User: What surface does this minibinder cover on its target, an Abi family protein from Bacillota?

Target sequence: MAKPFLTYDQQLDKLINGKKLCITDCEKAKEILRDIGYFSLIGGYKTPFINPMTRVYEDNTAFEDIYALYQFDLALRELVFKYLCQIERKLR

Starting binder: NKEEVDIFLDEDSEEGEEEYAEELARMLTAMLRSGSPTTTRVAGKTEKGGRVHLLIIIESKKYRVKIFVIAKSYDKPYKVILKILLKALKKVQ

In silico complex, binder last:
Amino acid sequence: MAKPFLTYDQQLDKLINGKKLCITDCEKAKEILRDIGYFSLIGGYKTPFINPMTRVYEDNTAFEDIYALYQFDLALRELVFKYLCQIERKLR
Amino acid sequence: NKEEVDIFLDEDSEEGEEEYAEELARMLTAMLRSGSPTTTRVAGKTEKGGRVHLLIIIESKKYRVKIFVIAKSYDKPYKVILKILLKALKKVQ
Repeated sequence: MAKPFLTYDQQLDKLINGKKLCITDCEKAKEILRDIGYFSLIGGYKTPFINPMTRVYEDNTAFEDIYALYQFDLALRELVFKYLCQIERKLR
Repeated sequence: NKEEVDIFLDEDSEEGEEEYAEELARMLTAMLRSGSPTTTRVAGKTEKGGRVHLLIIIESKKYRVKIFVIAKSYDKPYKVILKILLKALKKVQ
């Protein structure tokens, strides 16, 4: 069976076998990758979890840890933006 | 070179928070008045002693605020940050 483009299964395989990322619910991980995008999620949020010497994920790092960081960062950006708008109104 | 302020927050301590809220209010006001775009990001995360340690950076062209947060879980750092933002907002008026 030819794989002409990188499928979500191939993306998961690279994460698991190439980078040592723990993924227990592969179907959920594929849904998340489909919705957000590999580069947006993994490329955007992997750095705190990557061992800089080995360039693979630290032991016991789960896909869910990366997803949780993404969700927290989104919520944080919305919160800060809300308060910046309120401060701006006070200054005007 | 950016003007930089470090703010240290702990879920279980309010020590220094009023002074940090004043610094945060000043820095956010400076960022807004400069007119440059502002970004917010989580720049670091570690877990030690049953606590989460997060580094959050709020930054523009000329200014950077680094917020170091210690809390028991991920949802608690959000509440800590919400509290300091509310205090900073009150310091503007």

Expert: It covers a largely hydrophobic helical face, running from target Leu69 and Phe72 through Leu76, Val80 and Tyr83 to Leu91. The binder's second helix lies along this face, its second and third strands cover the stretch up to target Val80, and its first helix meets target Leu84, Ile87 and Leu91. All structures and binding outcomes here are computed, not measured. Each candidate is compared with the incumbent, the best design so far.

User: What does the binder mutation Ile81→Leu do?

Expert: It ranks worse, so the starting design stays. Ile81, on the binder's second helix, rests against target Leu76, whereas the leucine version cannot be placed reliably on the target. The two side chains are equal in size, which suggests that the position of the branch matters.

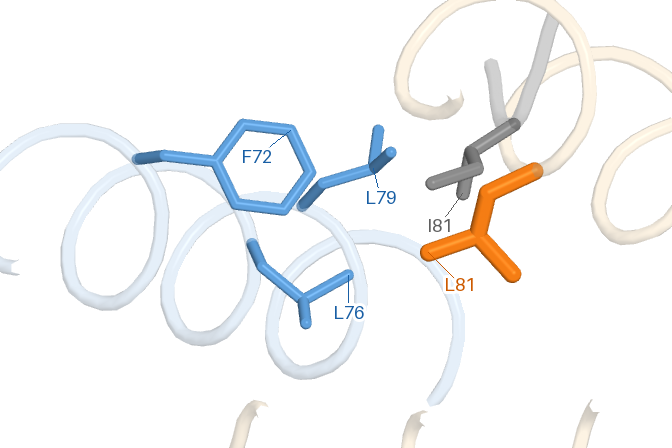
Binder Ile81→Leu beside target Phe72, Leu76 and Leu79, with the old side chain gray, the new one orange and target residues blue. Here and below, any dashes link polar atoms that lie close in one sampled model; a bond that most other predictions lack is treated as absent in the text.

User: How about Leu86→Lys, on the same helix?

Expert: Predicted affinity rises sharply, and this candidate becomes the incumbent. Both side chains lie against target Tyr83, while binder Val92 gains a backbone hydrogen bond to target Lys90. Lysine may suit the site because its carbon chain can touch the ring while its charged tip stays in water, though the contacts hardly explain so large a gain.

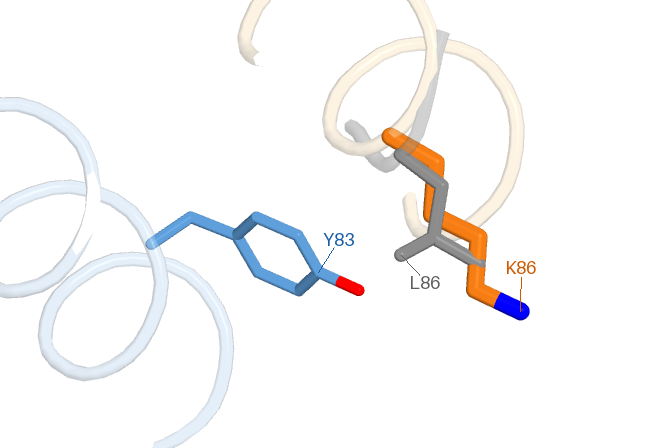
Binder Leu86→Lys next to target Tyr83.

User: With Lys86 in place, how does Thr40→Met fare?

Expert: Computed binding goes down. Thr40, on the binder's second strand, touches target Leu76, Arg77 and Val80 and makes a backbone hydrogen bond to that arginine. Methionine loses the bond and the Val80 contact, and binder Val42 loses its backbone hydrogen bond to target Asp73. The longer side chain may shift the strand in this setting.

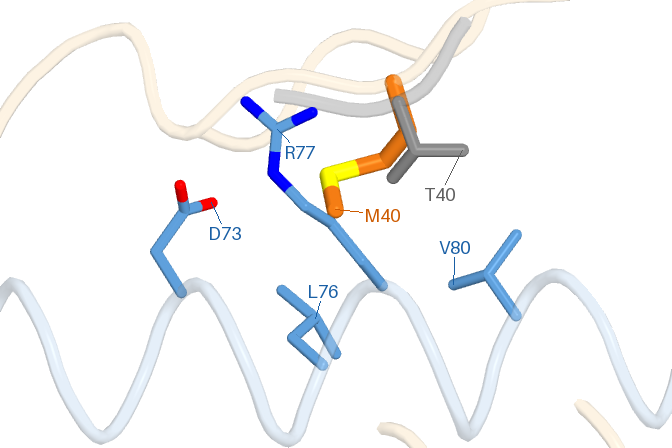
Binder Thr40→Met among target Asp73, Leu76, Arg77 and Val80.

User: And Thr38→Ile, in the loop before that strand?

Expert: The ranking is essentially unchanged, so the incumbent stays. Threonine only grazes target Leu84, while isoleucine settles against it. The hydrophobic pairing is chemically sensible but brings no clear predicted benefit alone.

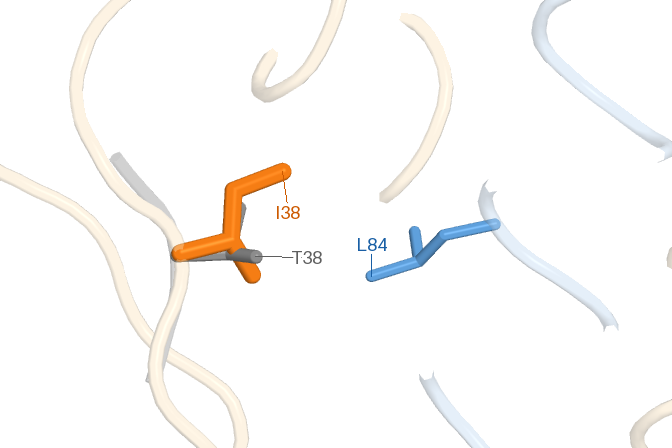
Binder Thr38→Ile beside target Leu84.

User: What comes of Thr40→Val/Gly44→Ser/Glu47→Arg/Leu82→Asp?

Expert: The set is a predicted loss. Binder Val40 keeps the backbone bond to target Arg77 but trades target Leu76 for Phe81. Binder strand positions 44 and 47 have no lasting contact before or after. On the second helix, Asp82 still touches target Leu79 and Tyr83 and adds a hydrogen bond to the tyrosine. Placing a carboxylate against this greasy patch could cost more than the bond repays, but no single mutation can be blamed.

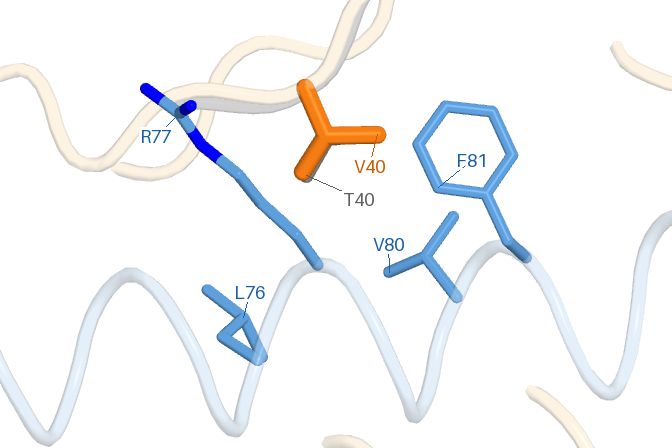
Binder Thr40→Val with target Leu76, Arg77, Val80 and Phe81.

User: Where does Leu85→Phe land?

Expert: It ranks worse than the incumbent. Either residue reaches from the binder's second helix to target Leu79, Val80 and Tyr83, so the partners alone don't explain the drop. A rigid ring may fit less comfortably in the space leucine occupies.

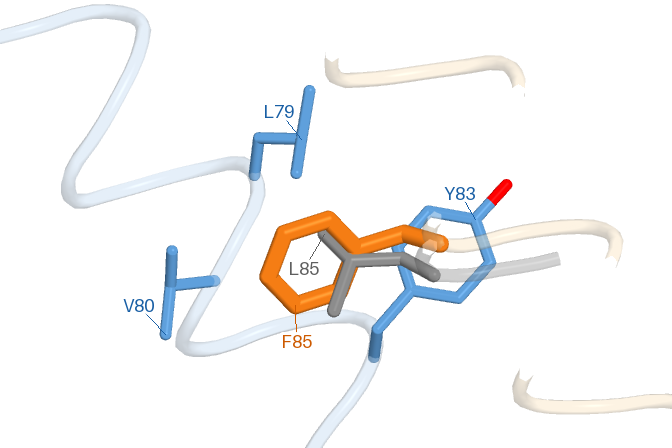
Binder Leu85→Phe against target Leu79, Val80 and Tyr83.

User: What about Arg41→Lys/Ile58→Leu/Tyr74→Met/Ile81→Met?

Expert: These are predicted to be tolerated, with no gain, and are not kept. Binder residue 41 still only brushes target Asp73 and Arg77, residue 58 stays on target Val80, and residue 81 stays on target Leu76. Binder Met74 meets target Phe72 more fully than tyrosine does. Flexible, unbranched methionine may adapt at position 81 where leucine does not, although the accompanying mutations could mask a cost.

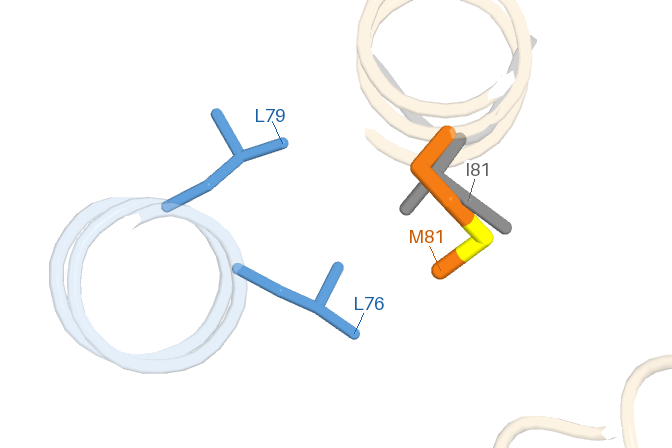
Binder Ile81→Met near target Leu76 and Leu79.

User: How does Val42→Ser compare?

Expert: Predicted affinity falls. Val42, on the binder's second strand, sits against target Phe72 and Asp73. Serine keeps the ring contact and the backbone bond to the aspartate, and replaces packing against that aspartate with another hydrogen bond. Binder Lys45 also leaves target Pro48. The new polar bond apparently fails to make up for the lost packing.

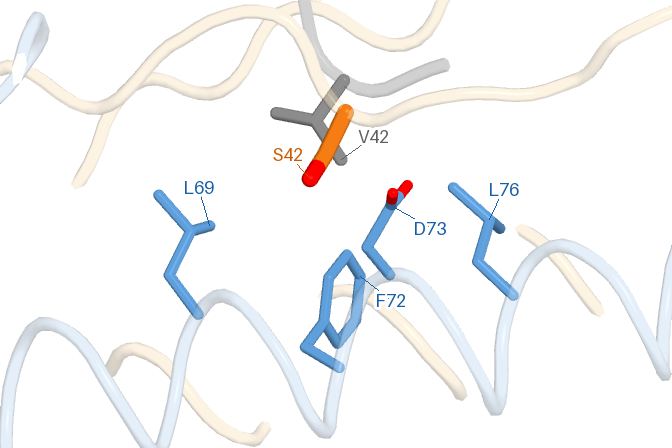
Binder Val42→Ser with target Leu69, Phe72, Asp73 and Leu76.

User: What happens with Thr29→Phe/Arg41→Tyr/Ile81→Leu/Leu85→Val?

Expert: This candidate ranks far worse. In the incumbent, Thr29 on the first helix touches target Leu91, Arg41 lies at the fringe of the interface, and Ile81 and Leu85 cover its hydrophobic middle. The candidate has no dependable bound arrangement, so its contacts can't be read. Ile81→Leu is a suspect, given its result alone, but the others may contribute.

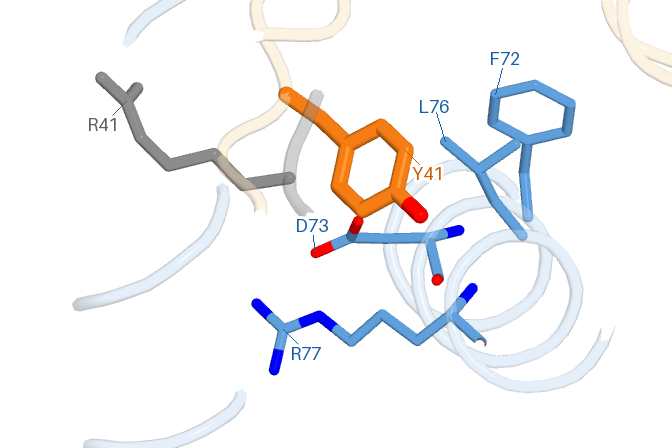
Binder Arg41→Tyr, with the variant laid onto the earlier design's pose, near target Phe72, Asp73, Leu76 and Arg77.

User: And Gln93→Ser, at the binder's C-terminus?

Expert: Computed binding holds about level, and glutamine stays. It only skims target Lys90, and serine makes no persistent contact, so this position seems to contribute little.

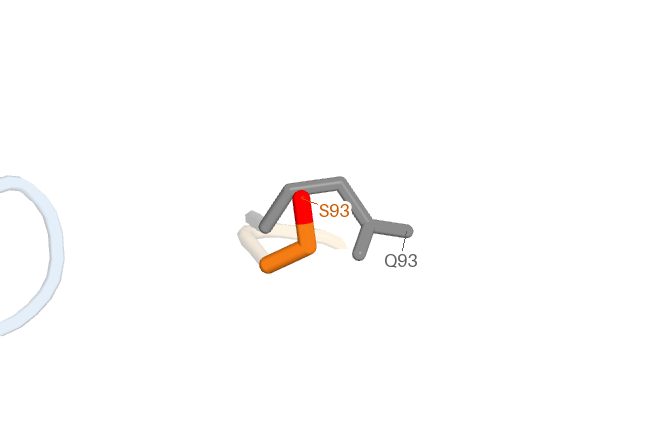
Binder Gln93→Ser, with no target residue close enough to draw.

User: How does Thr38→Val/Thr40→Met/Val42→Arg/Leu82→Lys do?

Expert: It ranks about even with the incumbent, which stays. Binder Arg42 forms a salt bridge with target Asp73 and touches Leu69 and Phe72. Binder Met40 reaches target Phe81 but lacks the backbone bond to Arg77, and binder Val38 makes only glancing contacts. Binder Lys82 keeps target Leu79 but gives up Tyr83. Elsewhere, binder Arg33 gains target Leu91, while binder Leu32 and Lys45 lose target Leu84 and Pro48, respectively. Since Thr40→Met alone ranks worse, something here probably compensates, perhaps the salt bridge.

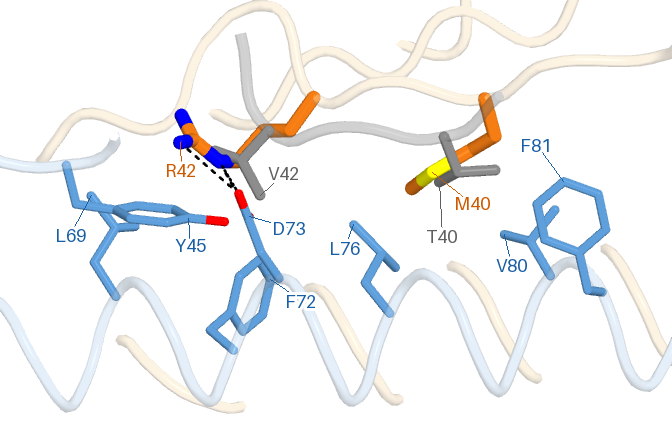
Binder Thr40→Met/Val42→Arg among target residues including Phe72, Asp73, Leu76 and Phe81.

User: What does Thr40→Asp do?

Expert: It is predicted to be severely damaging. Threonine's contacts with target Leu76, Arg77 and Val80 vanish, and aspartate finds no stable partner. Binder Val42 loses target Phe72 and its backbone bond to Asp73, and binder Lys45 loses target Pro48, although binder Arg33 picks up target Leu91. Despite the nearby arginine, a negative charge seems unwelcome among these hydrophobic residues and may displace the strand.

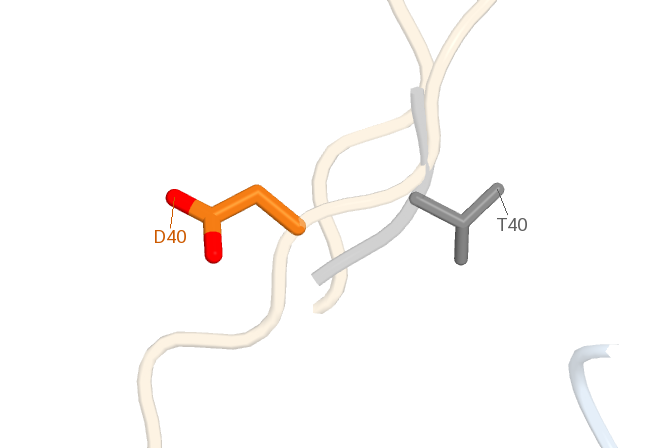
Binder Thr40→Asp, with the old binder laid onto the new pose and no target residue near enough to draw.

User: What about Leu32→Tyr/Arg41→Lys/Ile81→Leu/Val92→Ile?

Expert: The result is a large predicted loss. In the incumbent, Leu32 on the first helix nestles among target Leu84, Ile87, Glu88 and Leu91, and the binder's loop residue Val92 meets target Ile87, Lys90 and Leu91. No trustworthy complex emerges for the candidate. Tyrosine might crowd its site, but Ile81→Leu is present again, so the cause is unresolved.

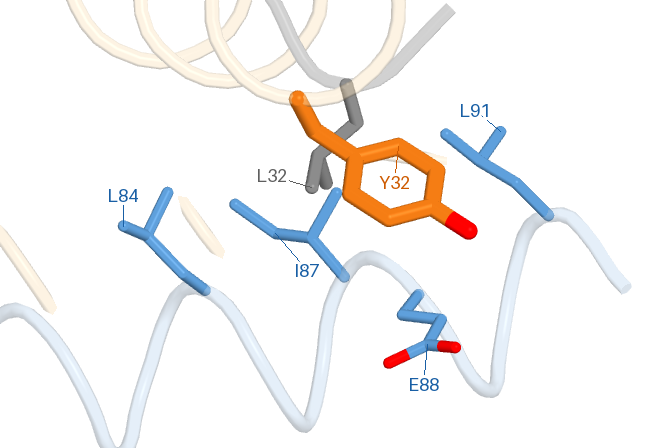
Binder Leu32→Tyr with target Leu84, Ile87, Glu88 and Leu91.

User: Where does Thr38→Ile/Lys45→Met/Pro77→Ala/Tyr78→Leu land?

Expert: It ranks far better, and all of its mutations enter the new incumbent. Binder Ile38 rests on target Leu84, and binder Met45 extends from target Pro48 to Phe49. On the second helix, Ala77 keeps target Phe72, while Leu78 keeps target Phe72 and Ala75 and swaps Leu79 for Leu76. Binder Ile56 and Tyr74 close in on target Phe72, the tyrosine also reaching Ala68, though binder Thr40 loses its packing against target Arg77.

Replacing proline may relax the helix, and methionine plausibly suits a nonpolar patch better than lysine. Neither idea is tested separately, and Thr38→Ile alone makes little difference, so the credit belongs to the set.

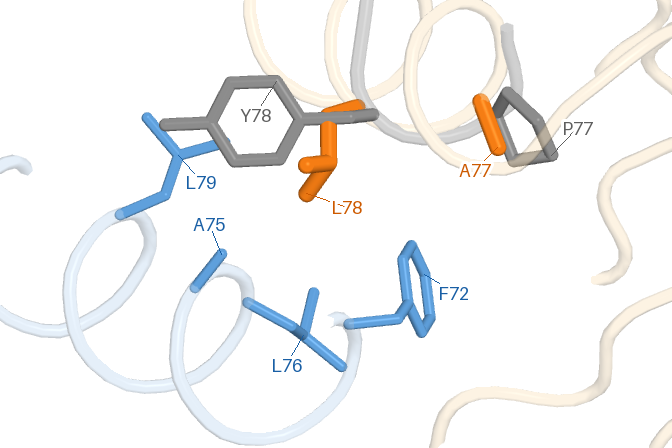
Binder Pro77→Ala/Tyr78→Leu beside target Phe72, Ala75, Leu76 and Leu79.

User: On that background, how does Ala77→Tyr/Leu85→Phe/Lys86→Leu/Leu89→Phe fare?

Expert: Computed binding goes down steeply. On the binder's second helix, Tyr77 and Phe85 keep their predecessors' partners and Phe89 adds packing against target Lys90, but Leu86 scarcely reaches target Tyr83. Binder Val42 loses its backbone bond to target Asp73, and binder Ile56 loses target Phe72. The added rings may prop the strands away. The set also repeats the unfavorable Leu85→Phe and undoes the favorable Leu86→Lys, so several causes are plausible.

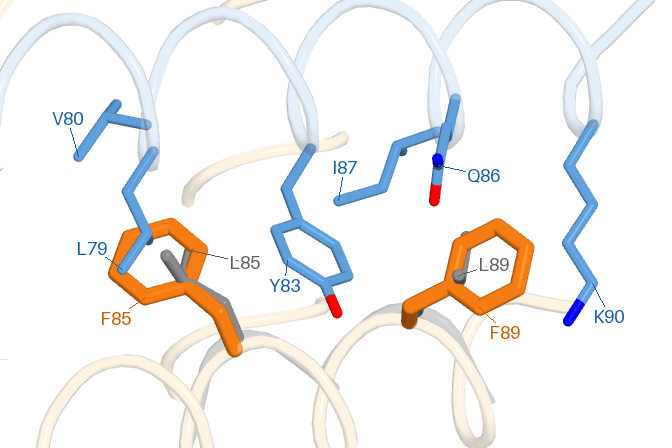
Binder Leu85→Phe/Leu89→Phe along target Leu79, Val80, Tyr83, Gln86, Ile87 and Lys90.

User: And Ala43→Val?

Expert: Predicted affinity is about the same, and alanine stays. Neither residue at this spot on the binder's second strand engages the target consistently, so the extra bulk presumably has nothing to grip.

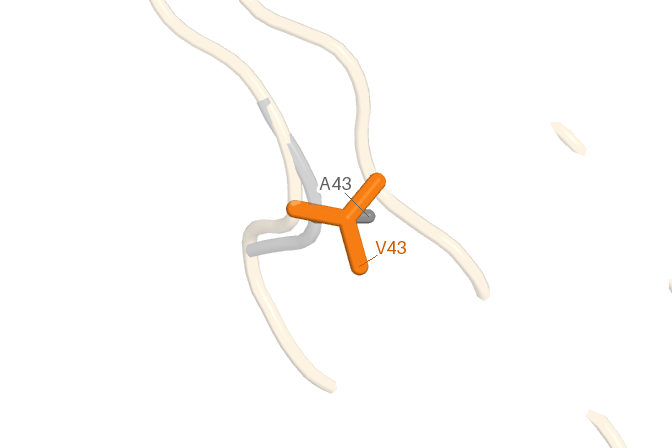
Binder Ala43→Val, with no target residue within drawing range.

User: Which design ranks best overall?

Expert: The one carrying Thr38→Ile/Lys45→Met/Pro77→Ala/Tyr78→Leu/Leu86→Lys. It ranks far better than the start, and its interface is predicted with confidence.

Final binder: NKEEVDIFLDEDSEEGEEEYAEELARMLTAMLRSGSPITTRVAGMTEKGGRVHLLIIIESKKYRVKIFVIAKSYDKALKVILKILKKALKKVQ

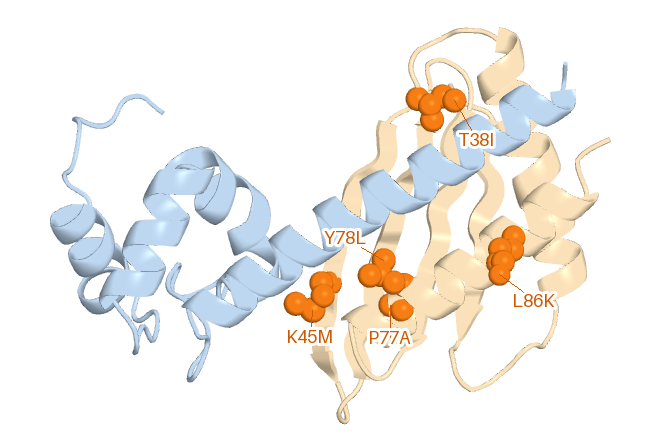
The whole final complex, with the target pale blue, the binder pale orange and side chains that differ from the start as orange spheres.

User: What does this target want from a binder?

Expert: The predictions favor medium-sized aliphatic side chains along its hydrophobic face. Binder Leu78, Ile81, Leu82, Leu85 and Leu89 follow it from target Phe72 to Ile87, while binder Leu28, Leu32, Ile38 and Val92 cover the stretch from target Leu84 to Leu91. Binder Leu54, Ile56, Tyr74 and Ala77 help enclose target Phe72, and binder Met45 covers target Pro48 and Phe49. Many of these assignments rest on modelled contacts or grouped mutations.

Single mutations give firmer guidance. In the binder, they favor lysine over leucine at 86, beside target Tyr83, and support the compact Thr40 and Val42, with their backbone bonds to target Arg77 and Asp73. They argue strongly against aspartate at binder position 40, and also against methionine there on its own, serine at 42, leucine at 81 and phenylalanine at 85. Overall, the predictions favor snug nonpolar packing and a closely seated strand over added aromatic bulk or a hydrogen bond gained at the expense of packing.